# A minibinder for the Chitinophagaceae transcription-repair coupling factor

The starting design is a 92-residue minibinder that rests its third and fourth helices and its C-terminus against the target, the transcription-repair coupling factor from Chitinophagaceae.

Target sequence: MELKNSFVHHVYFWLKNPESKEDLQKLVEGLQVLSVVKEIKAFHIGKPAPTNREVIDSSYAVSWLNVFETEEDERIYQSHPLHLKFIADYSMLWQKVIVYDSLQF

Starting binder: QLISEAEFASRYDAIDSRINEIKRNILSITAEELQRLADELLEGVGRLRRRRLSEAQREAVDTLEMRIRILEMAAGRKEAGASAQEVLILFI

The predicted pose of the binder on its target:
């Protein structure tokens, strides 16, 4: 089934301490709380899959995929108290982030 | 007395617009200037909080304050010598 009239917000996190299972668990728990934001139509919290072709970047710790119905819903999410609290409480865990925002053709 | 919707919207929009302007220029602002701007914005939030606000208005003001606290986190990272990337990752 095709996602129609959607805004996809996809975030990849790299941890400051990539060997810390405690830090990984904290980030995932923070994202689980964040996932209740009603504007999020669908989400996925993932780890690198066990695939290793040359085009695959598996160096990240966590993949955070979000689907919004509209760009405005993503803007509401950006200012949402739960999102701001997530940043405040968890941002010391990550060293690098890559964000891909995309619209349906 | 309860603040009018129009006065609240005007004051809220001024703070909101200023936060967004600072975010757009976050890398060019020094740590000291960013902290000074955050302090100024918190004073504006404080003036709004001293007004008689509805529950929805109080929640909106609380959200403005949280956004300003994230600007303070950015100022702290800049003061500590953080890279541009380390600052920008506060705004995901």
């Amino acid at each position: 089934m095709e996602l129609k009239n959607s805004f996809v917000h996809h975030v990849y996190f790299w941890l400051k301490n990539p060997e810390s299972k405690e830090d990984l668990q904290k980030l995932v728990e923070g994202l689980q709380v964040l996932s209740v934001v009603k504007e999020i139509k669908a989400f996925h919290i993932g780890k690198p899959a066990p695939t290793n072709r040359e085009v695959i970047d598996s160096s990240y710790a966590v993949s955070w995929l979000n689907v919004f119905e509209t760009e405005e819903d993503e803007r509401i999410y950006q200012s949402h108290p739960l999102h701001l609290k997530f940043i405040a409480d968890y941002s010391m865990l990550w060293q690098k982030v890559i964000v891909y925002d995309s619209l349906q053709f | 007395q309860l603040i009018s919707e129009a006065e609240f919207a005007s004051r809220y929009d001024a703070i909101d617009s200023r936060i967004n302007e600072i975010k757009r220029n976050i890398l060019s602002i020094t740590a000291e200037e960013l902290q000074r701007l955050a302090d100024e914005l918190l004073e504006g939030v404080g003036r709004l909080r001293r007004r008689r606000l509805s529950e929805a208005q109080r929640e909106a003001v609380d959200t403005l304050e949280m956004r300003i606290r994230i600007l303070e986190m950015a100022a702290g990272r800049k003061e500590a010598g953080a890279s541009a990337q380390e600052v920008l990752i506060l705004f995901i």

On binder helix 3, Met66, Arg67, Ile70 and Met73 cover a helical target patch comprising Pro81, Leu84, Lys85, Ile87 and Ala88, while Arg77 hydrogen-bonds to target Ser91. On helix 4, Gln85 and Ile89 meet the target from Trp94 to Val97. The binder's terminal Ile92 nestles among target Phe13, Ile87, Trp94 and Val97.

Every structure, gain, loss and tie here is computed rather than measured. All swaps are in the binder and are made on the parent, the best design so far.

## Isoleucine 70 to threonine, glutamine 85 to arginine, isoleucine 92 to valine

In simulations, this mutant is predicted to bind less favorably than the parent. It has no reliable pose. Two hydrophobic contact residues shrink and a positive charge arrives near target Lys96, any of which could hurt.

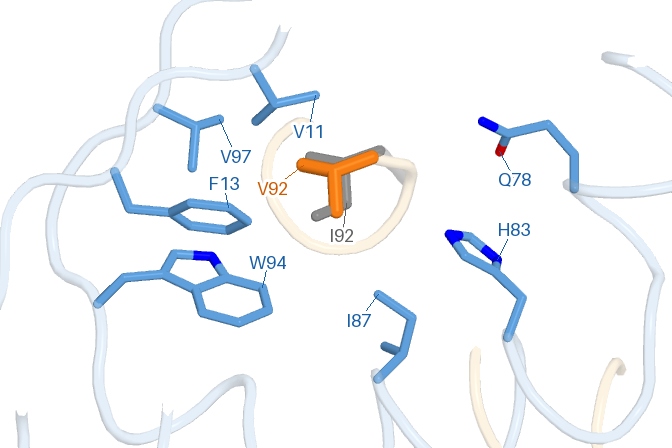
Isoleucine 92 to valine near target Phe13 and Trp94, with the old side chain gray, the new one orange and target residues blue. Only one of the repeated predictions is pictured each time, with dashes for its possible hydrogen bonds; the text follows the consensus of the predictions, so the two can differ.

## Arginine 67 to glutamate, glutamine 85 to glutamate, leucine 90 to lysine

Grafting these swaps onto the parent loosens its predicted grip. The mutant's placement is uncertain, but Glu67 and Lys90 may be poor neighbors for the target's nonpolar Leu84 and Ile87.

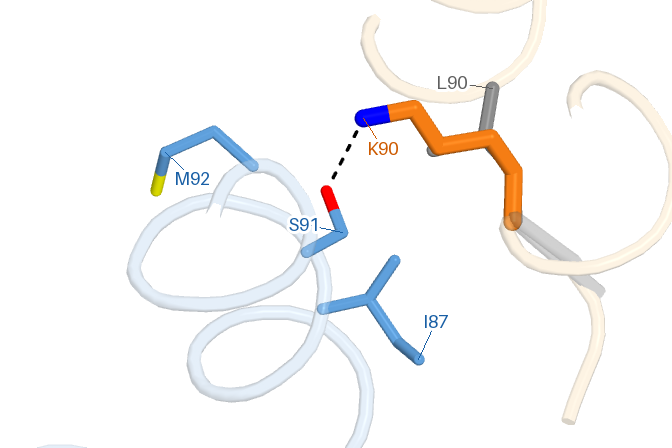
Leucine 90 to lysine beside target Ile87, Ser91 and Met92.

## Methionine 66 to leucine, isoleucine 89 to alanine

Predicted affinity after these swaps is greatly improved, and the mutant becomes the parent. Leu66 keeps target Leu84 and Lys85 but leaves Pro81. Ala89 gives up side-chain packing while retaining the backbone hydrogen bond to target Trp94. Binder Gln85 trades its bond to target Val97 for contact with Lys96, and binder Ile92 reaches target Phe86. A small residue at 89 may let helix 4 settle better, though neither swap is tested alone.

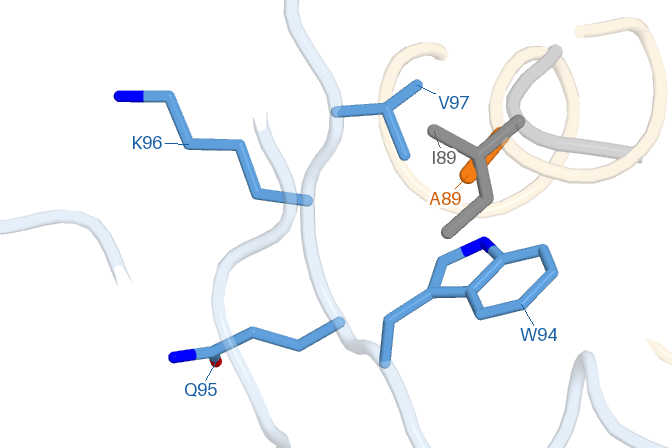
Isoleucine 89 to alanine against target Trp94 through Val97.

## Isoleucine 70 to leucine, glutamate 86 to methionine, alanine 89 to leucine

With these changes made, the computed outcome is a steep decline in binding. No dependable pose emerges, so crowding by Leu89 near target Trp94 is only a possibility.

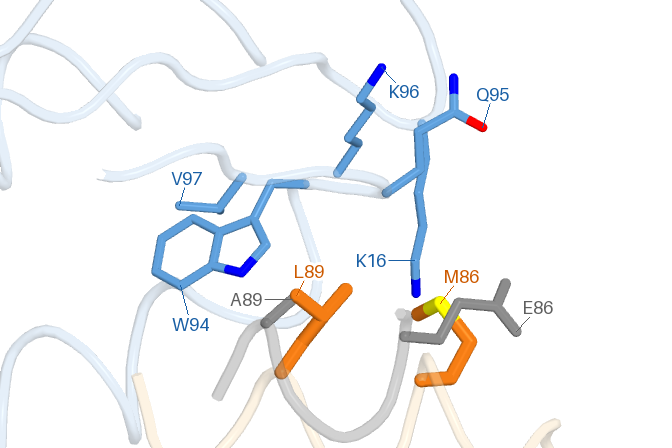
Alanine 89 to leucine and glutamate 86 to methionine near target Trp94 through Val97.

## Leucine 66 to phenylalanine

If Phe66 is introduced, binding is expected to be poorer. The ring keeps target Leu84 and Lys85 and adds Ala88, so lost contacts do not explain the result.

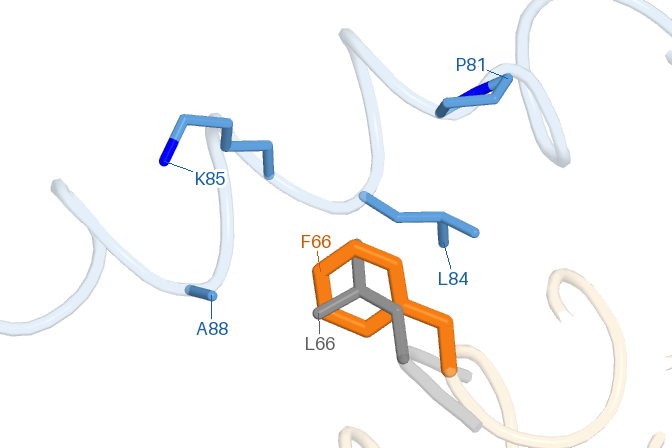
Leucine 66 to phenylalanine beside target Leu84, Lys85 and Ala88.

## Asparagine 20 to glutamine

In the Gln20 mutant, the modelled interaction is essentially preserved, and the parent stays. Neither amide makes lasting contact with the target from helix 1.

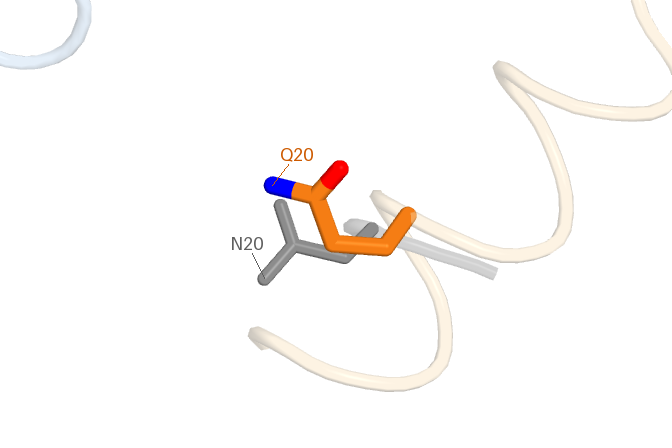
Asparagine 20 to glutamine, with no target residue close enough to draw.

## Leucine 66 to valine, methionine 73 to isoleucine, leucine 90 to methionine

In simulations, this mutant is predicted to bind far less favorably than the parent. Val66 moves from target Leu84 and Lys85 to Ser79, Ile73 adds target Ile87, and Met90 stays peripheral. Binder Arg67 and Ile70 both lose target Leu84, suggesting that helix 3 has slipped.

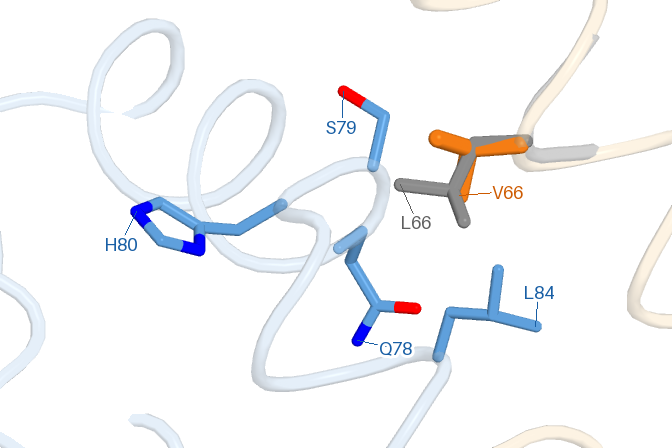
Leucine 66 to valine near target Ser79 and Leu84, with the old binder laid onto the new pose.

## Isoleucine 92 to serine

Grafting Ser92 onto the parent sharply loosens its predicted grip. The backbone still hydrogen-bonds to the target, but packing against target Phe13, Phe86, Ile87 and Trp94 disappears. A small polar side chain probably leaves this hydrophobic pocket unfilled.

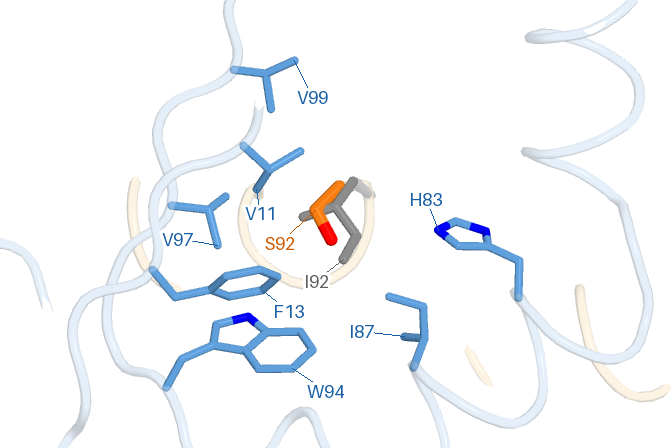
Isoleucine 92 to serine among target Phe13, Ile87, Trp94 and Val97.

## Arginine 77 to lysine, isoleucine 92 to methionine

Predicted affinity after this pair is reduced. Lys77 loses the hydrogen bond to the target's Ser91 backbone yet remains near its like-charged Lys16. Met92 keeps most of the pocket but misses target Ile87, and binder Ala89 loses its bond to target Trp94. Either swap could be responsible.

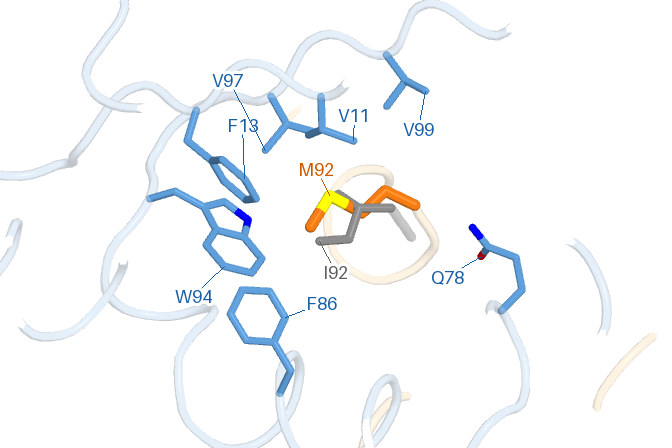
Isoleucine 92 to methionine among target Phe13, Phe86 and Trp94.

## Leucine 66 to tryptophan, alanine 89 to leucine

Both side chains grow, and the computed outcome is a large decline in binding. Trp66 finds no new partners, while Leu89 spreads over target Trp94 through Val97. Binder Ile70, Gln85 and Ile92 lose target Leu84, Lys96 and Phe86 respectively, so the bulk may displace neighboring contacts.

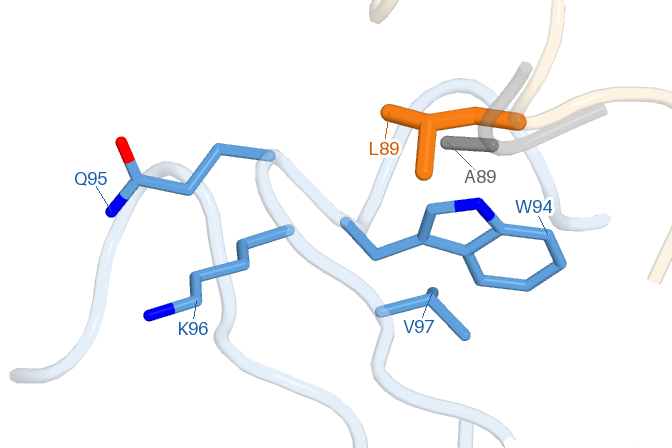
Alanine 89 to leucine against target Trp94 through Val97.

## Arginine 67 to tryptophan, methionine 73 to leucine, glutamine 85 to serine

If these swaps are made, binding is expected to be comparable, so the parent stays. Trp67 adds a hydrogen bond to target Ser79, Leu73 keeps target Ala88, and Ser85 lets go of target Lys96. Gains and losses may cancel.

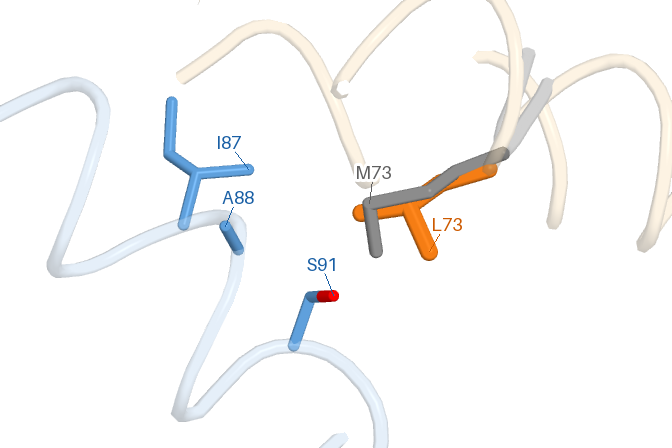
Methionine 73 to leucine beside target Ile87, Ala88 and Ser91.

## Isoleucine 70 to arginine, glutamate 86 to arginine, leucine 90 to phenylalanine

In this mutant, the modelled interaction is greatly weakened. The pose is unresolved, but burying charged Arg70 against target Leu84 and Ile87 would plausibly be costly.

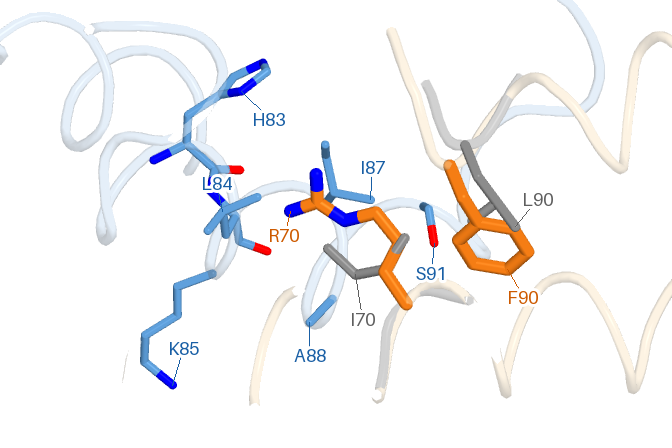
Isoleucine 70 to arginine and leucine 90 to phenylalanine, laid onto the parent's pose near target Leu84 and Ile87.

## Leucine 66 to isoleucine

In simulations, the Ile66 mutant is predicted to bind less favorably than the parent. It holds target Leu84 but loses Lys85. The two side chains are isomers, so shape appears to matter here.

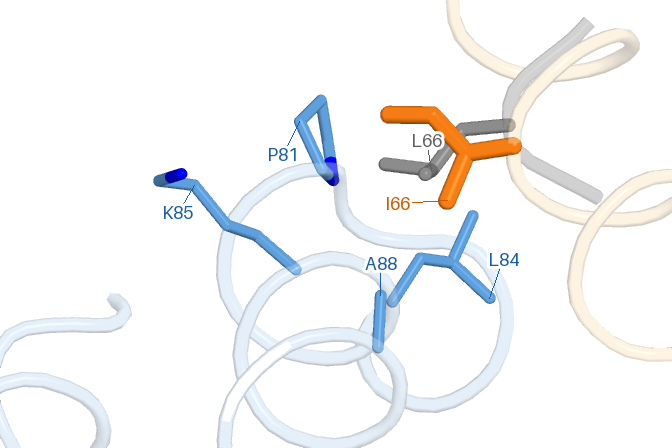
Leucine 66 to isoleucine beside target Leu84 and Lys85.

## Arginine 67 to alanine

Grafting Ala67 onto the parent improves its predicted grip, and the swap is carried forward. Alanine only grazes target Leu84, where arginine packed, while binder Thr63 gains target Pro81. Replacing a long, flexible side chain with a compact helix former may help helix 3 settle.

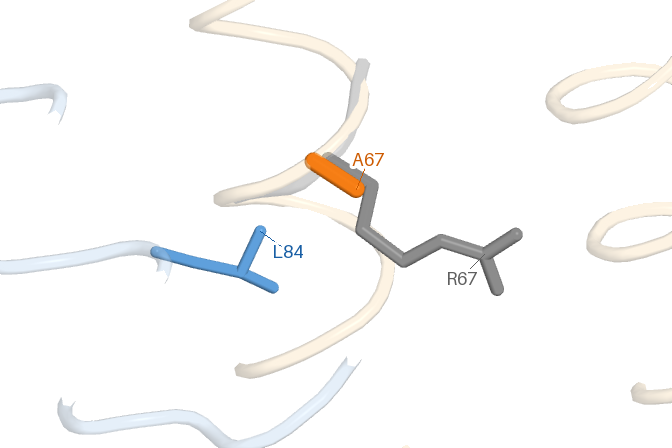
Arginine 67 to alanine beside target Leu84.

## Glutamine 85 to glutamate

Predicted affinity with Glu85 is about unchanged, and the parent stays. Like glutamine, it lies against target Lys96, forming no salt bridge despite the opposite charges.

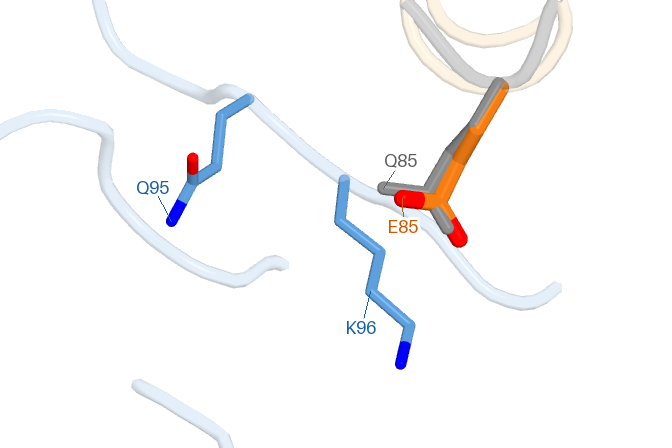
Glutamine 85 to glutamate beside target Gln95 and Lys96.

## Isoleucine 70 to leucine, arginine 77 to lysine

With these changes made, the computed outcome is a large drop in binding. Leu70 keeps target Leu84 and Ile87 and adds Ala88, while Lys77 again lacks the bond to target Ser91. That hints at a role for arginine's longer reach, though Leu70 may also contribute.

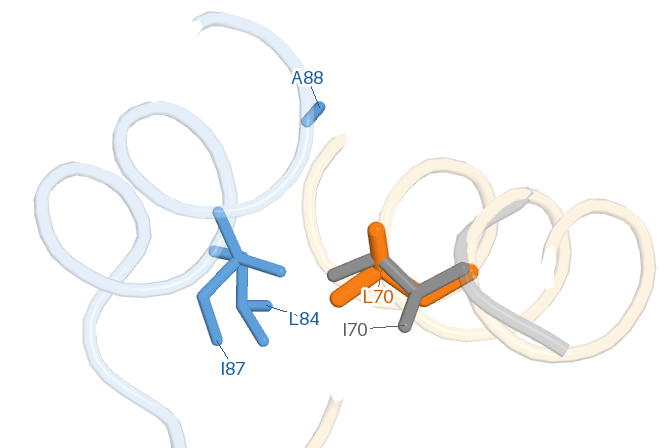
Isoleucine 70 to leucine against target Leu84, Ile87 and Ala88.

## Leucine 66 to valine, alanine 67 to arginine, isoleucine 70 to glycine

If these swaps are made, binding is expected to be much poorer. No trustworthy pose is found. The mutant undoes the helpful Ala67 and trims the side chains covering target Leu84, and glycine may also destabilize helix 3.

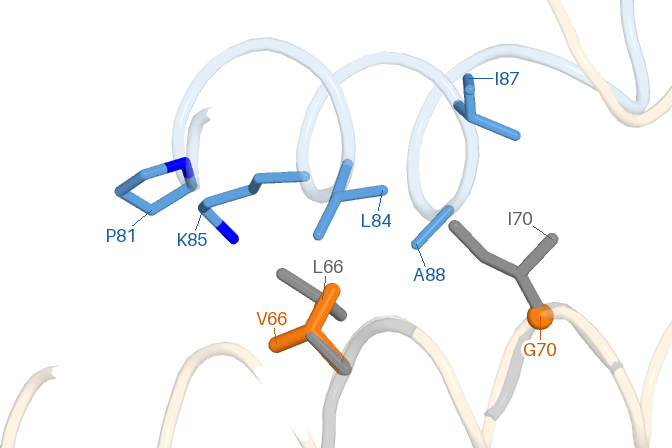
Leucine 66 to valine and isoleucine 70 to glycine, laid onto the parent's pose near target Leu84 and Ile87.

## Asparagine 20 to glutamine, glutamine 85 to glutamate, isoleucine 92 to proline

In this mutant, the modelled interaction is strengthened, and all three swaps are kept. Gln20 brushes target Ser79, and Glu85 now forms a salt bridge with target Lys96. Pro92 touches less of the pocket but retains target Phe13, Ile87 and the backbone bond to Gln78. Binder Ala67 and Ala89 settle against target Leu84 and Lys96 respectively. Gln20 and Glu85 are each predicted to be about neutral alone, which suggests that proline, or the combination of swaps, improves the seating.

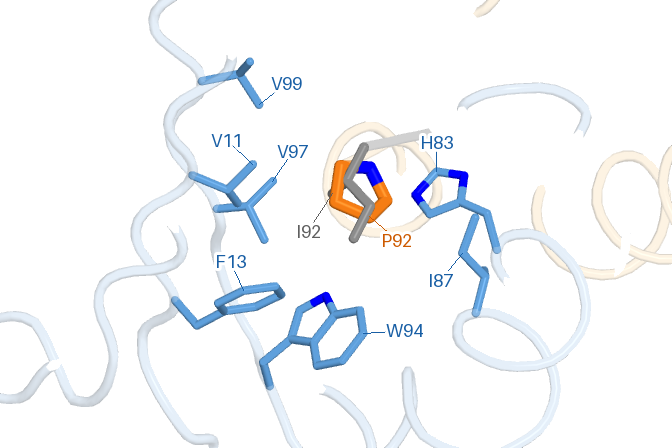
Isoleucine 92 to proline among target Phe13, Ile87 and Trp94.

## Glutamate 86 to aspartate, alanine 89 to glutamate

In simulations, this mutant is predicted to bind far less favorably than the parent. Asp86 stays marginal, while Glu89 gains packing and a hydrogen bond to the target's Lys96 backbone. However, binder Arg77 loses target Ser91, Glu85 loses its salt bridge, and Pro92 leaves target Phe13. Bulk at 89 may again disturb the wider fit.

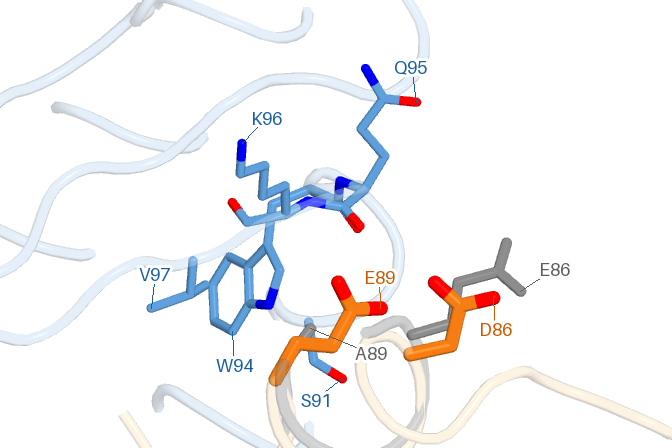
Alanine 89 to glutamate and glutamate 86 to aspartate near target Trp94 through Val97.

## The resulting design

The best design carries Gln20, Leu66, Ala67, Glu85, Ala89 and Pro92. It is predicted to bind far better than the start, with a confidently modelled interface.

Final binder: QLISEAEFASRYDAIDSRIQEIKRNILSITAEELQRLADELLEGVGRLRRRRLSEAQREAVDTLELAIRILEMAAGRKEAGASAEEVLALFP

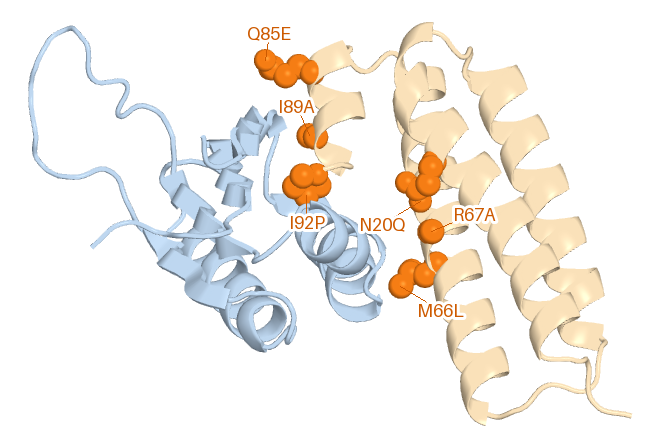
The final complex, with the target pale blue, the binder pale orange and side chains that differ from the start as orange spheres.

## What the predictions favor

Against the target helix around Leu84 and Ile87, the predictions favor a nonpolar binder face: leucine at 66, alanine at 67, isoleucine at 70 and methionine, or perhaps leucine, at 73. They also favor keeping Arg77 to reach the target's Ser91 backbone. The evidence for 70, 73 and 77 comes only from combined swaps.

Toward the binder's C-terminus, they favor a small Ala89 whose backbone bonds to target Trp94, and a nonpolar residue at 92 beside target Phe13, either isoleucine or, alongside Gln20 and Glu85, proline. Position 85 is tolerant, and glutamate there can pair with target Lys96.

They disfavor aromatic or beta-branched residues at 66, serine at 92 and, judging from combined swaps, bulk at 89, lysine at 77 and the tested replacements for Ile70. Extra local contacts often fail to improve predicted binding when established ones are lost elsewhere.